This post follows a minibinder against tubulin-specific chaperone A from Percomorphaceae, a group of spiny-finned fishes.

Target sequence: MREAVHSGLCLSLPLTTIRLLPVVERRLAKEESTYKTEAKEQEEKIERMKAEAGDEYVIKKQMEVLQESKMMIHDSHRRLVTAHSALVQILETEEDLNESEEYKEAKNILDSLKSVM
Starting binder sequence: SEEEEDEKLRERIRVDKIRQELDLFFINKLIEIWKEVKKALKGGPEDQKIAIILLIIAIILPIRKERLDEIIDEIKRLIQ

Everything said here about structure or binding, outcomes included, is computed rather than measured in a lab.

## Design 1: R12E, D16L, L30K

All three mutations fall on the binder's first helix. In the starting design, which is the first working design, binder R12 forms a salt bridge with target E38. Binder D16 hydrogen-bonds to target Y35 despite sitting near the like-charged E31, and binder L30 packs against target L13.

For this triple variant, the interface with the target is predicted to bind far worse, so the starting design stays. The model finds no dependable placement for the binder. One likely factor is charge: E12 would put a negative side chain where a positive one had faced E38.

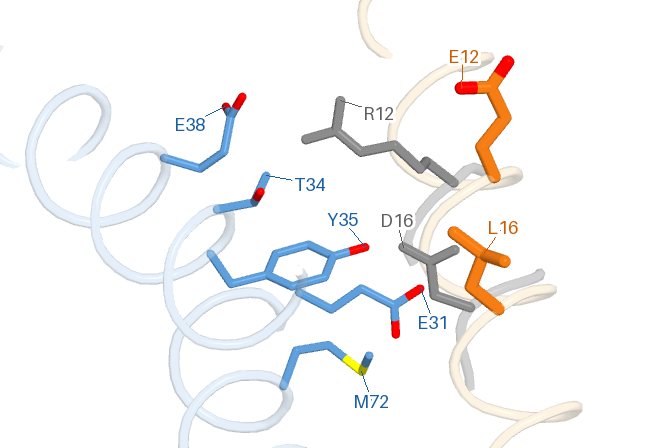
Binder mutations R12E and D16L near target residues E31, Y35 and E38, with old side chains gray, new ones orange and target residues blue. Throughout, dashed lines are the polar contacts of just the one model drawn; a bond that most other predictions lack is treated as absent in the text.

## Design 2: E21K, I63Q, R64S

Binder E21, on helix 1, forms a salt bridge with target R79. Binder I63 and R64, on helix 2, have no steady contact with the target.

In terms of binding the target, these mutations together presumably make the binder far superior to the starting design, and all three are carried forward. The contacts don't explain this well. K21 now sits near R79 with the same charge, while Q63 and S64 still touch nothing steadily. Elsewhere, binder K17 gains contact with target M72, A58 with L13, and P62 with T16. No variant separates the three mutations.

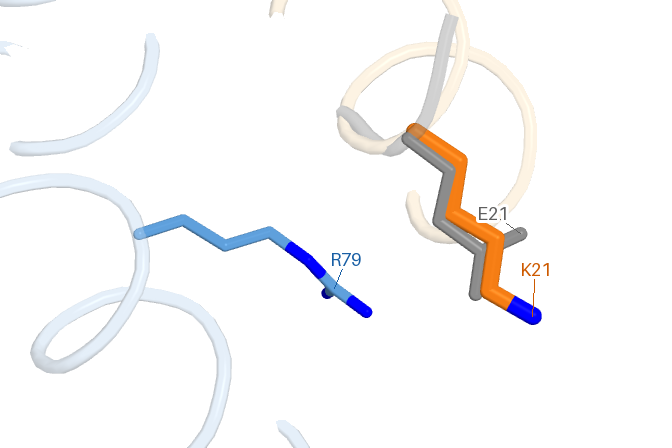
Binder mutation E21K beside target R79.

## Design 3: R19Y, Q20M, L41F

Binder R19 lies against target R27, a like-charged neighbor. Binder Q20 is busier, packing on target L28 and R79 and hydrogen-bonding to E31, S76 and R79. Binder L41, near the end of helix 1, packs on target V5.

The combination appears strongly detrimental to binding in the predictions, and the working design is unchanged. Y19 gains a hydrogen bond to R27, and F41 still reaches V5. M20 keeps packing on L28 and R79 and adds M72 and S76, but all of Q20's hydrogen bonds are gone. Methionine's nonpolar side chain cannot replace them, which may be part of the cost.

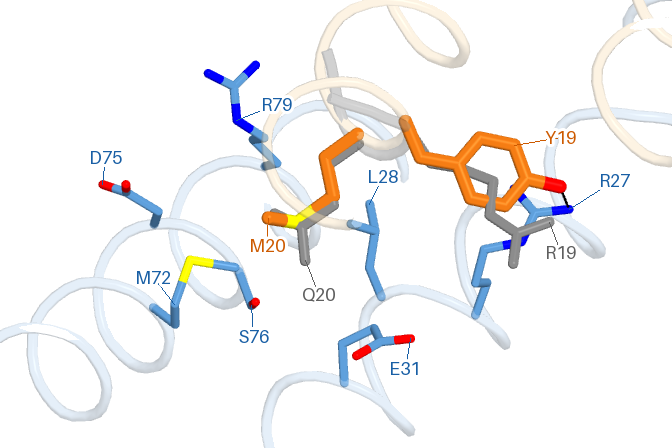
Binder mutations R19Y and Q20M among target residues R27, L28, E31, S76 and R79.

## Design 4: R19Q, K38Y, I52F

Binder R19 again lies against target R27. Binder K38, late in helix 1, forms a salt bridge with target E94, and binder I52, in helix 2, packs on target M1.

This variant is predicted to bind the target far less tightly than the working design, which stays in place. The whole pose shifts. Y38 hydrogen-bonds to E94 but, being uncharged, cannot keep the salt bridge. F52 moves to target L9, and binder L30 and I31 lose their packing on L13 and T17. That lost nonpolar contact plausibly matters.

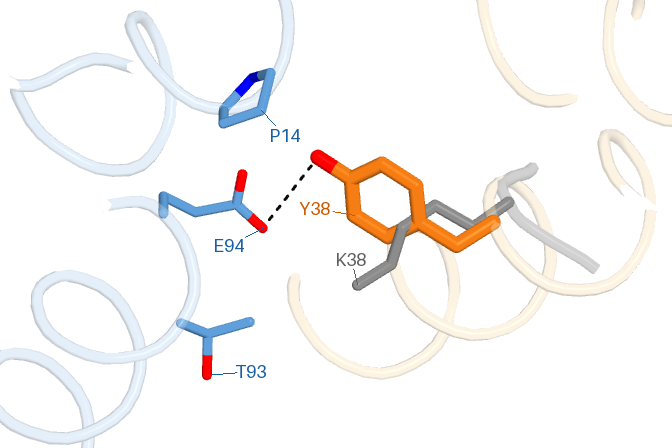
Binder mutation K38Y near target residues P14, T93 and E94.

## Design 5: R12E, D23N, K38N

Each of these binder residues forms a salt bridge: R12 with target E38, D23 with target R27, and K38 with target E94. D23 also packs on target V24.

For this variant, the interface is predicted to bind far worse, and nothing is carried forward. No reliable pose emerges. The simplest inference is lost charge pairing: asparagine is neutral, and E12 has the same charge as E38.

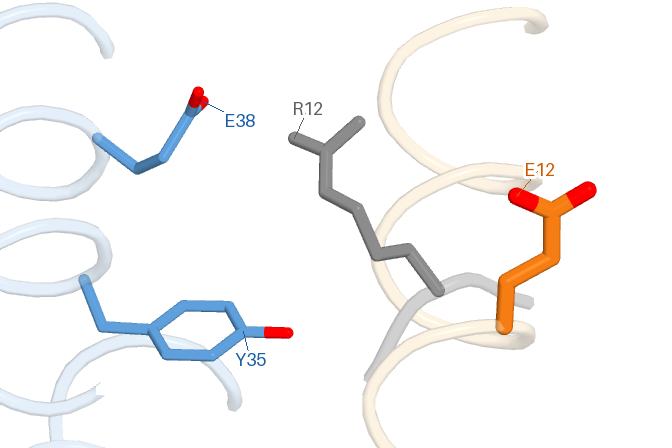
Binder mutation R12E near target residues Y35 and E38.

## Design 6: D16V, Q20W, L30E

Binder D16 hydrogen-bonds to target Y35 and packs on it and on E31. Binder Q20 has its hydrogen bonds to target E31, S76 and R79, and binder L30 packs on target L13.

In terms of binding the target, this set presumably leaves the binder far inferior to the working design, which is kept. The binder's position is left unresolved. Valine cannot form D16's side-chain hydrogen bond, and E30 would bring charge to a nonpolar contact, so both may contribute.

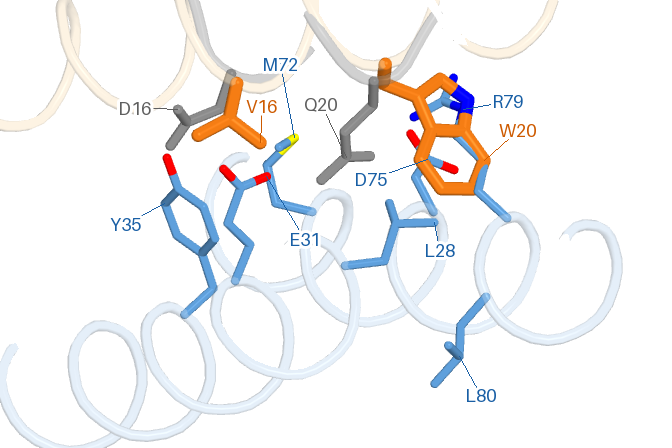
Binder mutations D16V and Q20W near target residues L28, E31, Y35, M72 and R79.

## Design 7: R12Y, R19L, I33V

Binder R12 pairs with target E38, R19 lies along target R27, and I33 packs on target L13.

Together the mutations appear highly detrimental to predicted binding, so the working design stands. Again the model cannot settle on a pose. Y12 has no positive charge to offer E38, a plausible part of the problem. I33V only trims a nonpolar side chain, and its own effect can't be isolated.

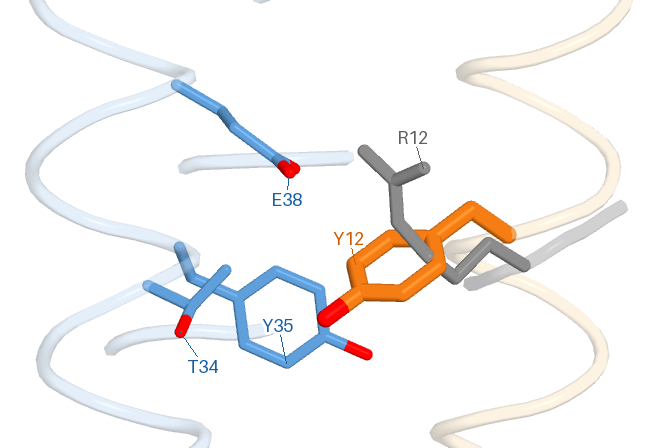
Binder mutation R12Y near target residues T34, Y35 and E38.

## Design 8: I13V, Q20R, I33Y

Binder I13 packs on target Y35, E68 and M72. Binder Q20 hydrogen-bonds to target E31, S76 and R79, and binder I33 packs on target L13.

The variant is expected to bind the target far less tightly than the working design, which remains. V13 keeps all of I13's contacts. R20 gains salt bridges with E31 and D75 but sits close to like-charged R79. Y33 scarcely meets L13, the pose shifts, and binder R10 loses its salt bridges with target E64 and E68. Those losses may outweigh what R20 gains.

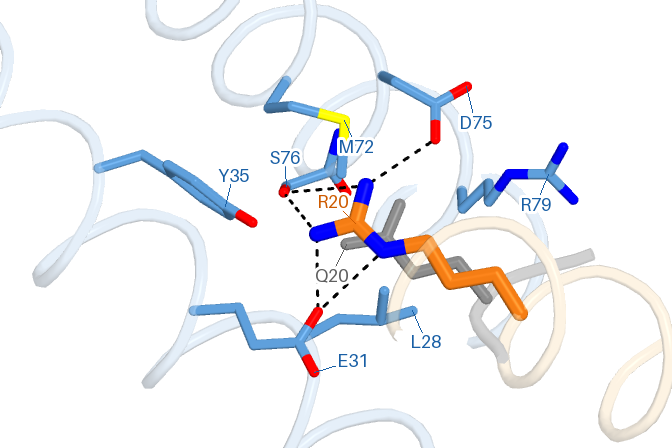
Binder mutation Q20R among target residues E31, D75, S76 and R79.

## Design 9: D6Q, R19W, I31W

Near the start of helix 1, binder D6 hydrogen-bonds to target Q62 and packs on V65. Binder R19 lies against target R27, and binder I31 packs on target T17.

For this variant, the interface is modelled as binding far worse, and the mutations are dropped. Q6 still packs on Q62 and V65 but loses the hydrogen bond. W19 has little contact with R27. W31 reaches further, to T17, I90, T93 and E94, so extra contact alone evidently doesn't rescue the prediction. Tryptophan's bulk may be hard to fit here.

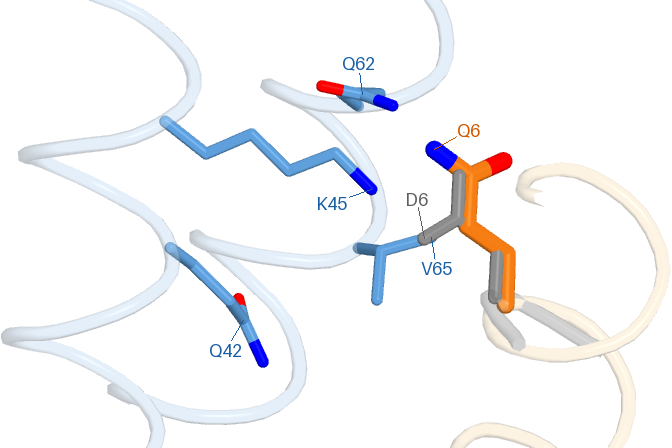
Binder mutation D6Q near target residues Q42, K45, Q62 and V65.

## Design 10: D16M, R19Q, W34L

Binder D16 hydrogen-bonds to target Y35, and binder R19 lies against target R27. Binder W34 packs on target C10, L13, P14 and E94, and also hydrogen-bonds to E94.

In terms of binding the target, the trio presumably makes the binder far inferior to the working design, which is retained. No trustworthy pose results. Leucine is smaller than tryptophan and cannot form its side-chain hydrogen bond, so the loss at W34 is one plausible cause.

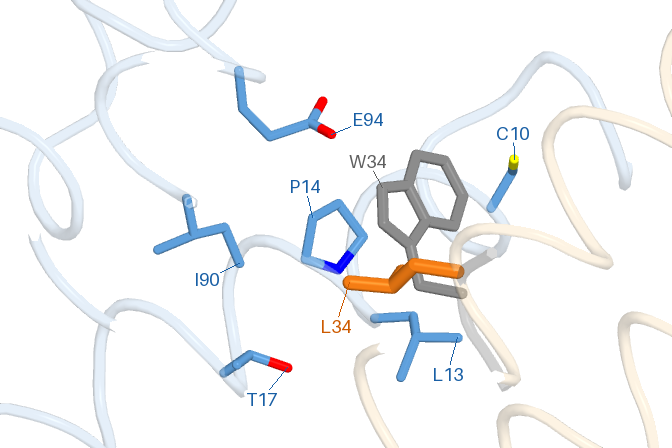
Binder mutation W34L near target residues C10, L13, P14 and E94.

## Design 11: E2P, E7R, V15A

Binder E2 forms a salt bridge with target K45. Binder E7 and V15 have no steady target contact.

This combination appears heavily detrimental to binding in the predictions, leaving the working design in place. P2 touches nothing steadily, so the K45 salt bridge disappears, a likely contributor. Two gains, a salt bridge from binder R19 to target E31 and packing of binder F26 on L20, don't compensate.

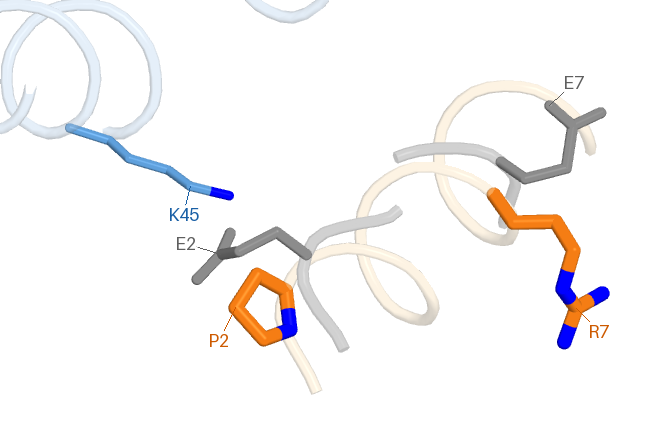
Binder mutations E2P and E7R near target K45.

## Design 12: R10K, R19Y, L30T

Binder R10 forms salt bridges with target E64 and E68 and packs on V65 and E68. Binder R19 lies against target R27, and L30 packs on target L13.

The variant is predicted to bind the target far less tightly than the working design, which is kept. K10 keeps its positive charge but loses both salt bridges, making only slight contact with K61 and V65. Y19 hardly meets R27, while T30 still packs on L13. The missing salt bridges are the clearest candidate.

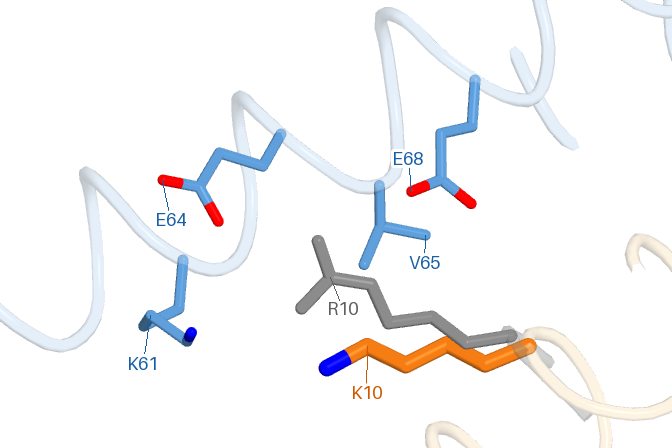
Binder mutation R10K near target residues K61, E64, V65 and E68.

## Design 13: E2D, R19Y, L30K

Binder E2 forms a salt bridge with target K45, R19 lies against target R27, and L30 packs on target L13.

For this variant, the interface is predicted to bind worse, and the working design stays. D2 keeps the salt bridge, and Y19 still packs on R27. K30 even adds contacts with T16 and T17, including a hydrogen bond to T16. Against that, binder R10 loses its salt bridge with E64, and placing a charge beside L13 may also carry a cost.

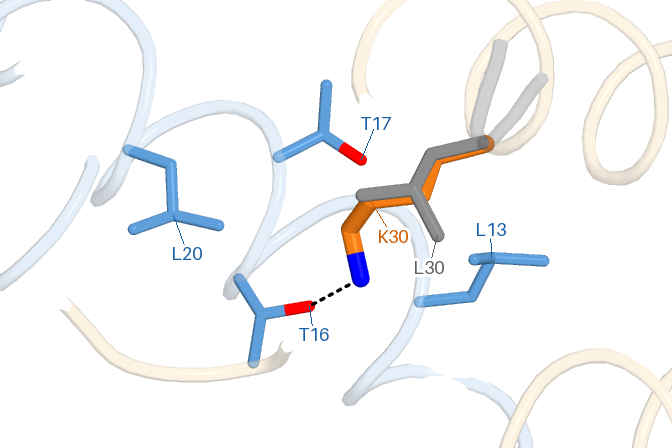
Binder mutation L30K near target residues L13, T16, T17 and L20.

## Design 14: R19Y, L30R, I33Q

Binder R19 lies against target R27, while L30 and I33 both pack on target L13.

In terms of binding the target, these changes presumably make the binder far inferior to the working design, which is unchanged. The predicted placement is not dependable. Two nonpolar side chains facing L13 become charged or polar, which probably weakens that contact.

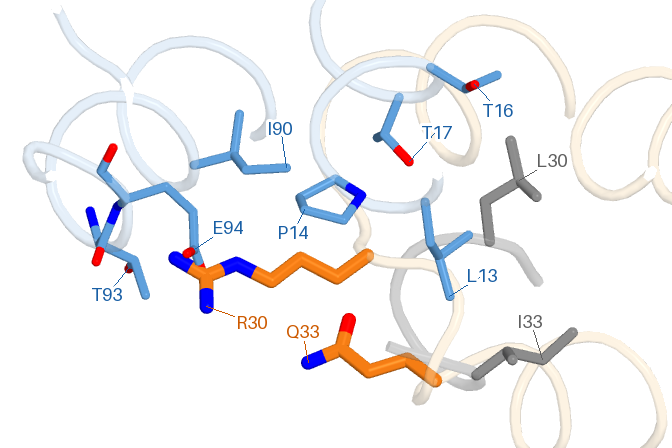
Binder mutations L30R and I33Q near target residues L13, P14, T16 and T17.

## Design 15: I13M, K35E, P62T

Binder I13 packs on target Y35, E68 and M72. Binder K35 has no steady target contact, and P62, on helix 2, packs on target T16.

The set appears beneficial to predicted binding, and all three mutations are carried forward. M13 keeps I13's contacts and adds S69, which its longer, flexible side chain may help it do. E35 sits near like-charged E94, and T62 only grazes T16, so neither has an obvious local benefit. The credit can't be divided.

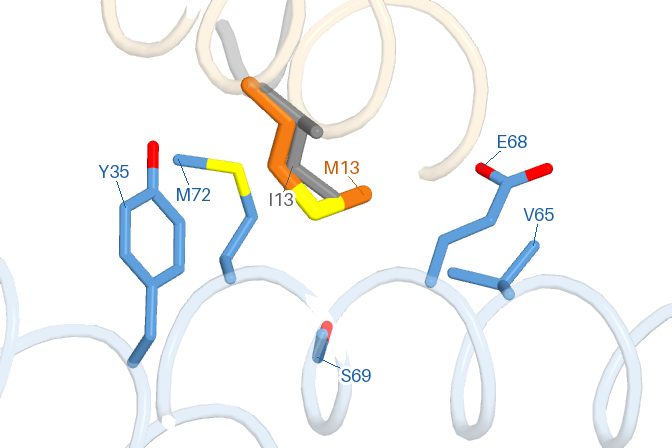
Binder mutation I13M among target residues Y35, V65, E68, S69 and M72.

## Design 16: D16H, I31L, W34V

Binder D16 hydrogen-bonds to target Y35, and I31 packs on target T17. Binder W34 packs on target C10, L13, P14 and E94 and hydrogen-bonds to E94.

The variant is expected to bind the target far less tightly than the working design, which holds. The model offers no firm pose. V34 is much smaller than tryptophan and has no side-chain hydrogen bond to give, a plausible share of the loss.

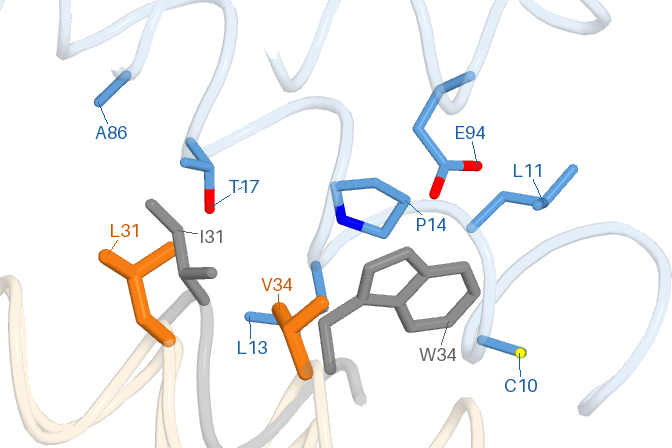
Binder mutations I31L and W34V near target residues C10, L13, P14, T17 and E94.

## Design 17: K21R, I27M, L30W

Binder K21 sits near like-charged target R79. Binder I27 packs on target L20 and L21, and L30 packs on target L13.

For this variant, the interface is predicted to bind worse, so the mutations are not kept. R21 stays near R79. M27 holds L21 and gains A83 and A86 but loses L20, while W30 leaves L13 for L20. Binder W34 also loses its packing on C10. The bulk of W30 may disturb this nonpolar patch.

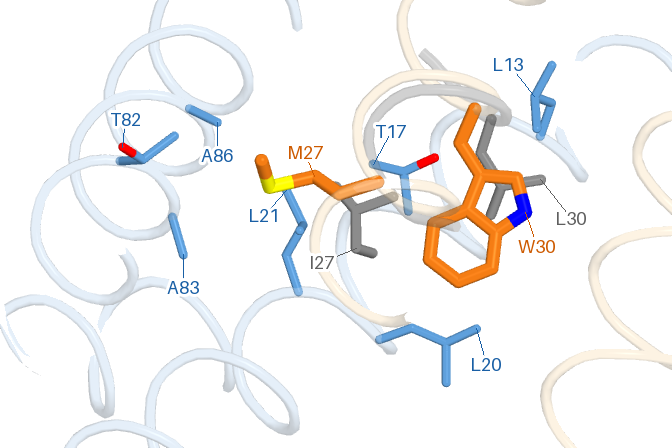
Binder mutations I27M and L30W near target residues L13, L20, L21, A83 and A86.

## The best design and what this target wants

The best design overall is Design 15, predicted to bind far better than the start. It carries E21K, I63Q, R64S, I13M, K35E and P62T.

Final binder sequence: SEEEEDEKLRERMRVDKIRQKLDLFFINKLIEIWEEVKKALKGGPEDQKIAIILLIIAIILTQSKERLDEIIDEIKRLIQ

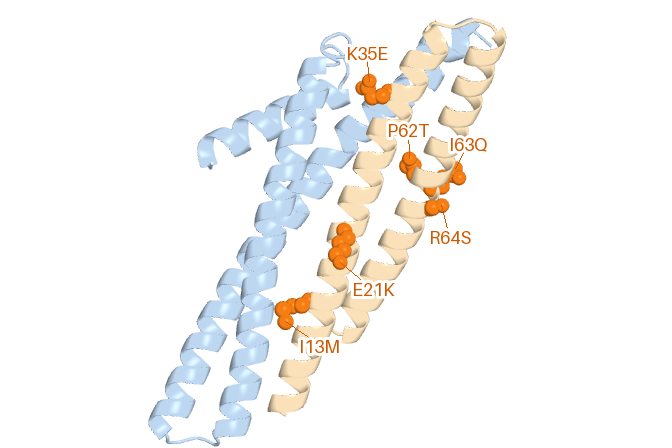
The whole final complex, with the target pale blue, the binder pale orange and the side chains that differ from the start as orange spheres.

Mutations always came in threes, so these lessons are what the predictions favor, not proof about single residues.

The center of the interface is nonpolar. Binder I27, L30, I31, I33 and W34, with L55 and A58 from helix 2, face a target patch that includes L9, C10, L13, T17, L20 and L21. The predictions favor keeping L30: lysine, glutamate, arginine, threonine and tryptophan all appear in weaker designs. They also favor a large aromatic at W34, since leucine and valine both appear in designs without a dependable pose. At position 13, a flexible nonpolar side chain such as methionine looks suitable.

Around that center, charge should match the target: negative at binder E2 and D23 for target K45 and R27, positive at R10, R12 and K38 for E68, E38 and E94. Every design that removes one of these charges is predicted to be weaker. Keeping the charge isn't always enough, as R10K and E2D also appear in weaker designs.

D16 and Q20 seem to need their polar groups for hydrogen bonds to target Y35 and to E31, S76 and R79. No replacement at either position appears in a better design. R19 is puzzling: it sits by like-charged R27, yet every design replacing it is predicted to be weaker. K21 is a similar caution, arriving with a large predicted gain despite facing R79. Avoid charge in the nonpolar center and lost salt bridges at the edges, but don't expect a contact list to explain every result.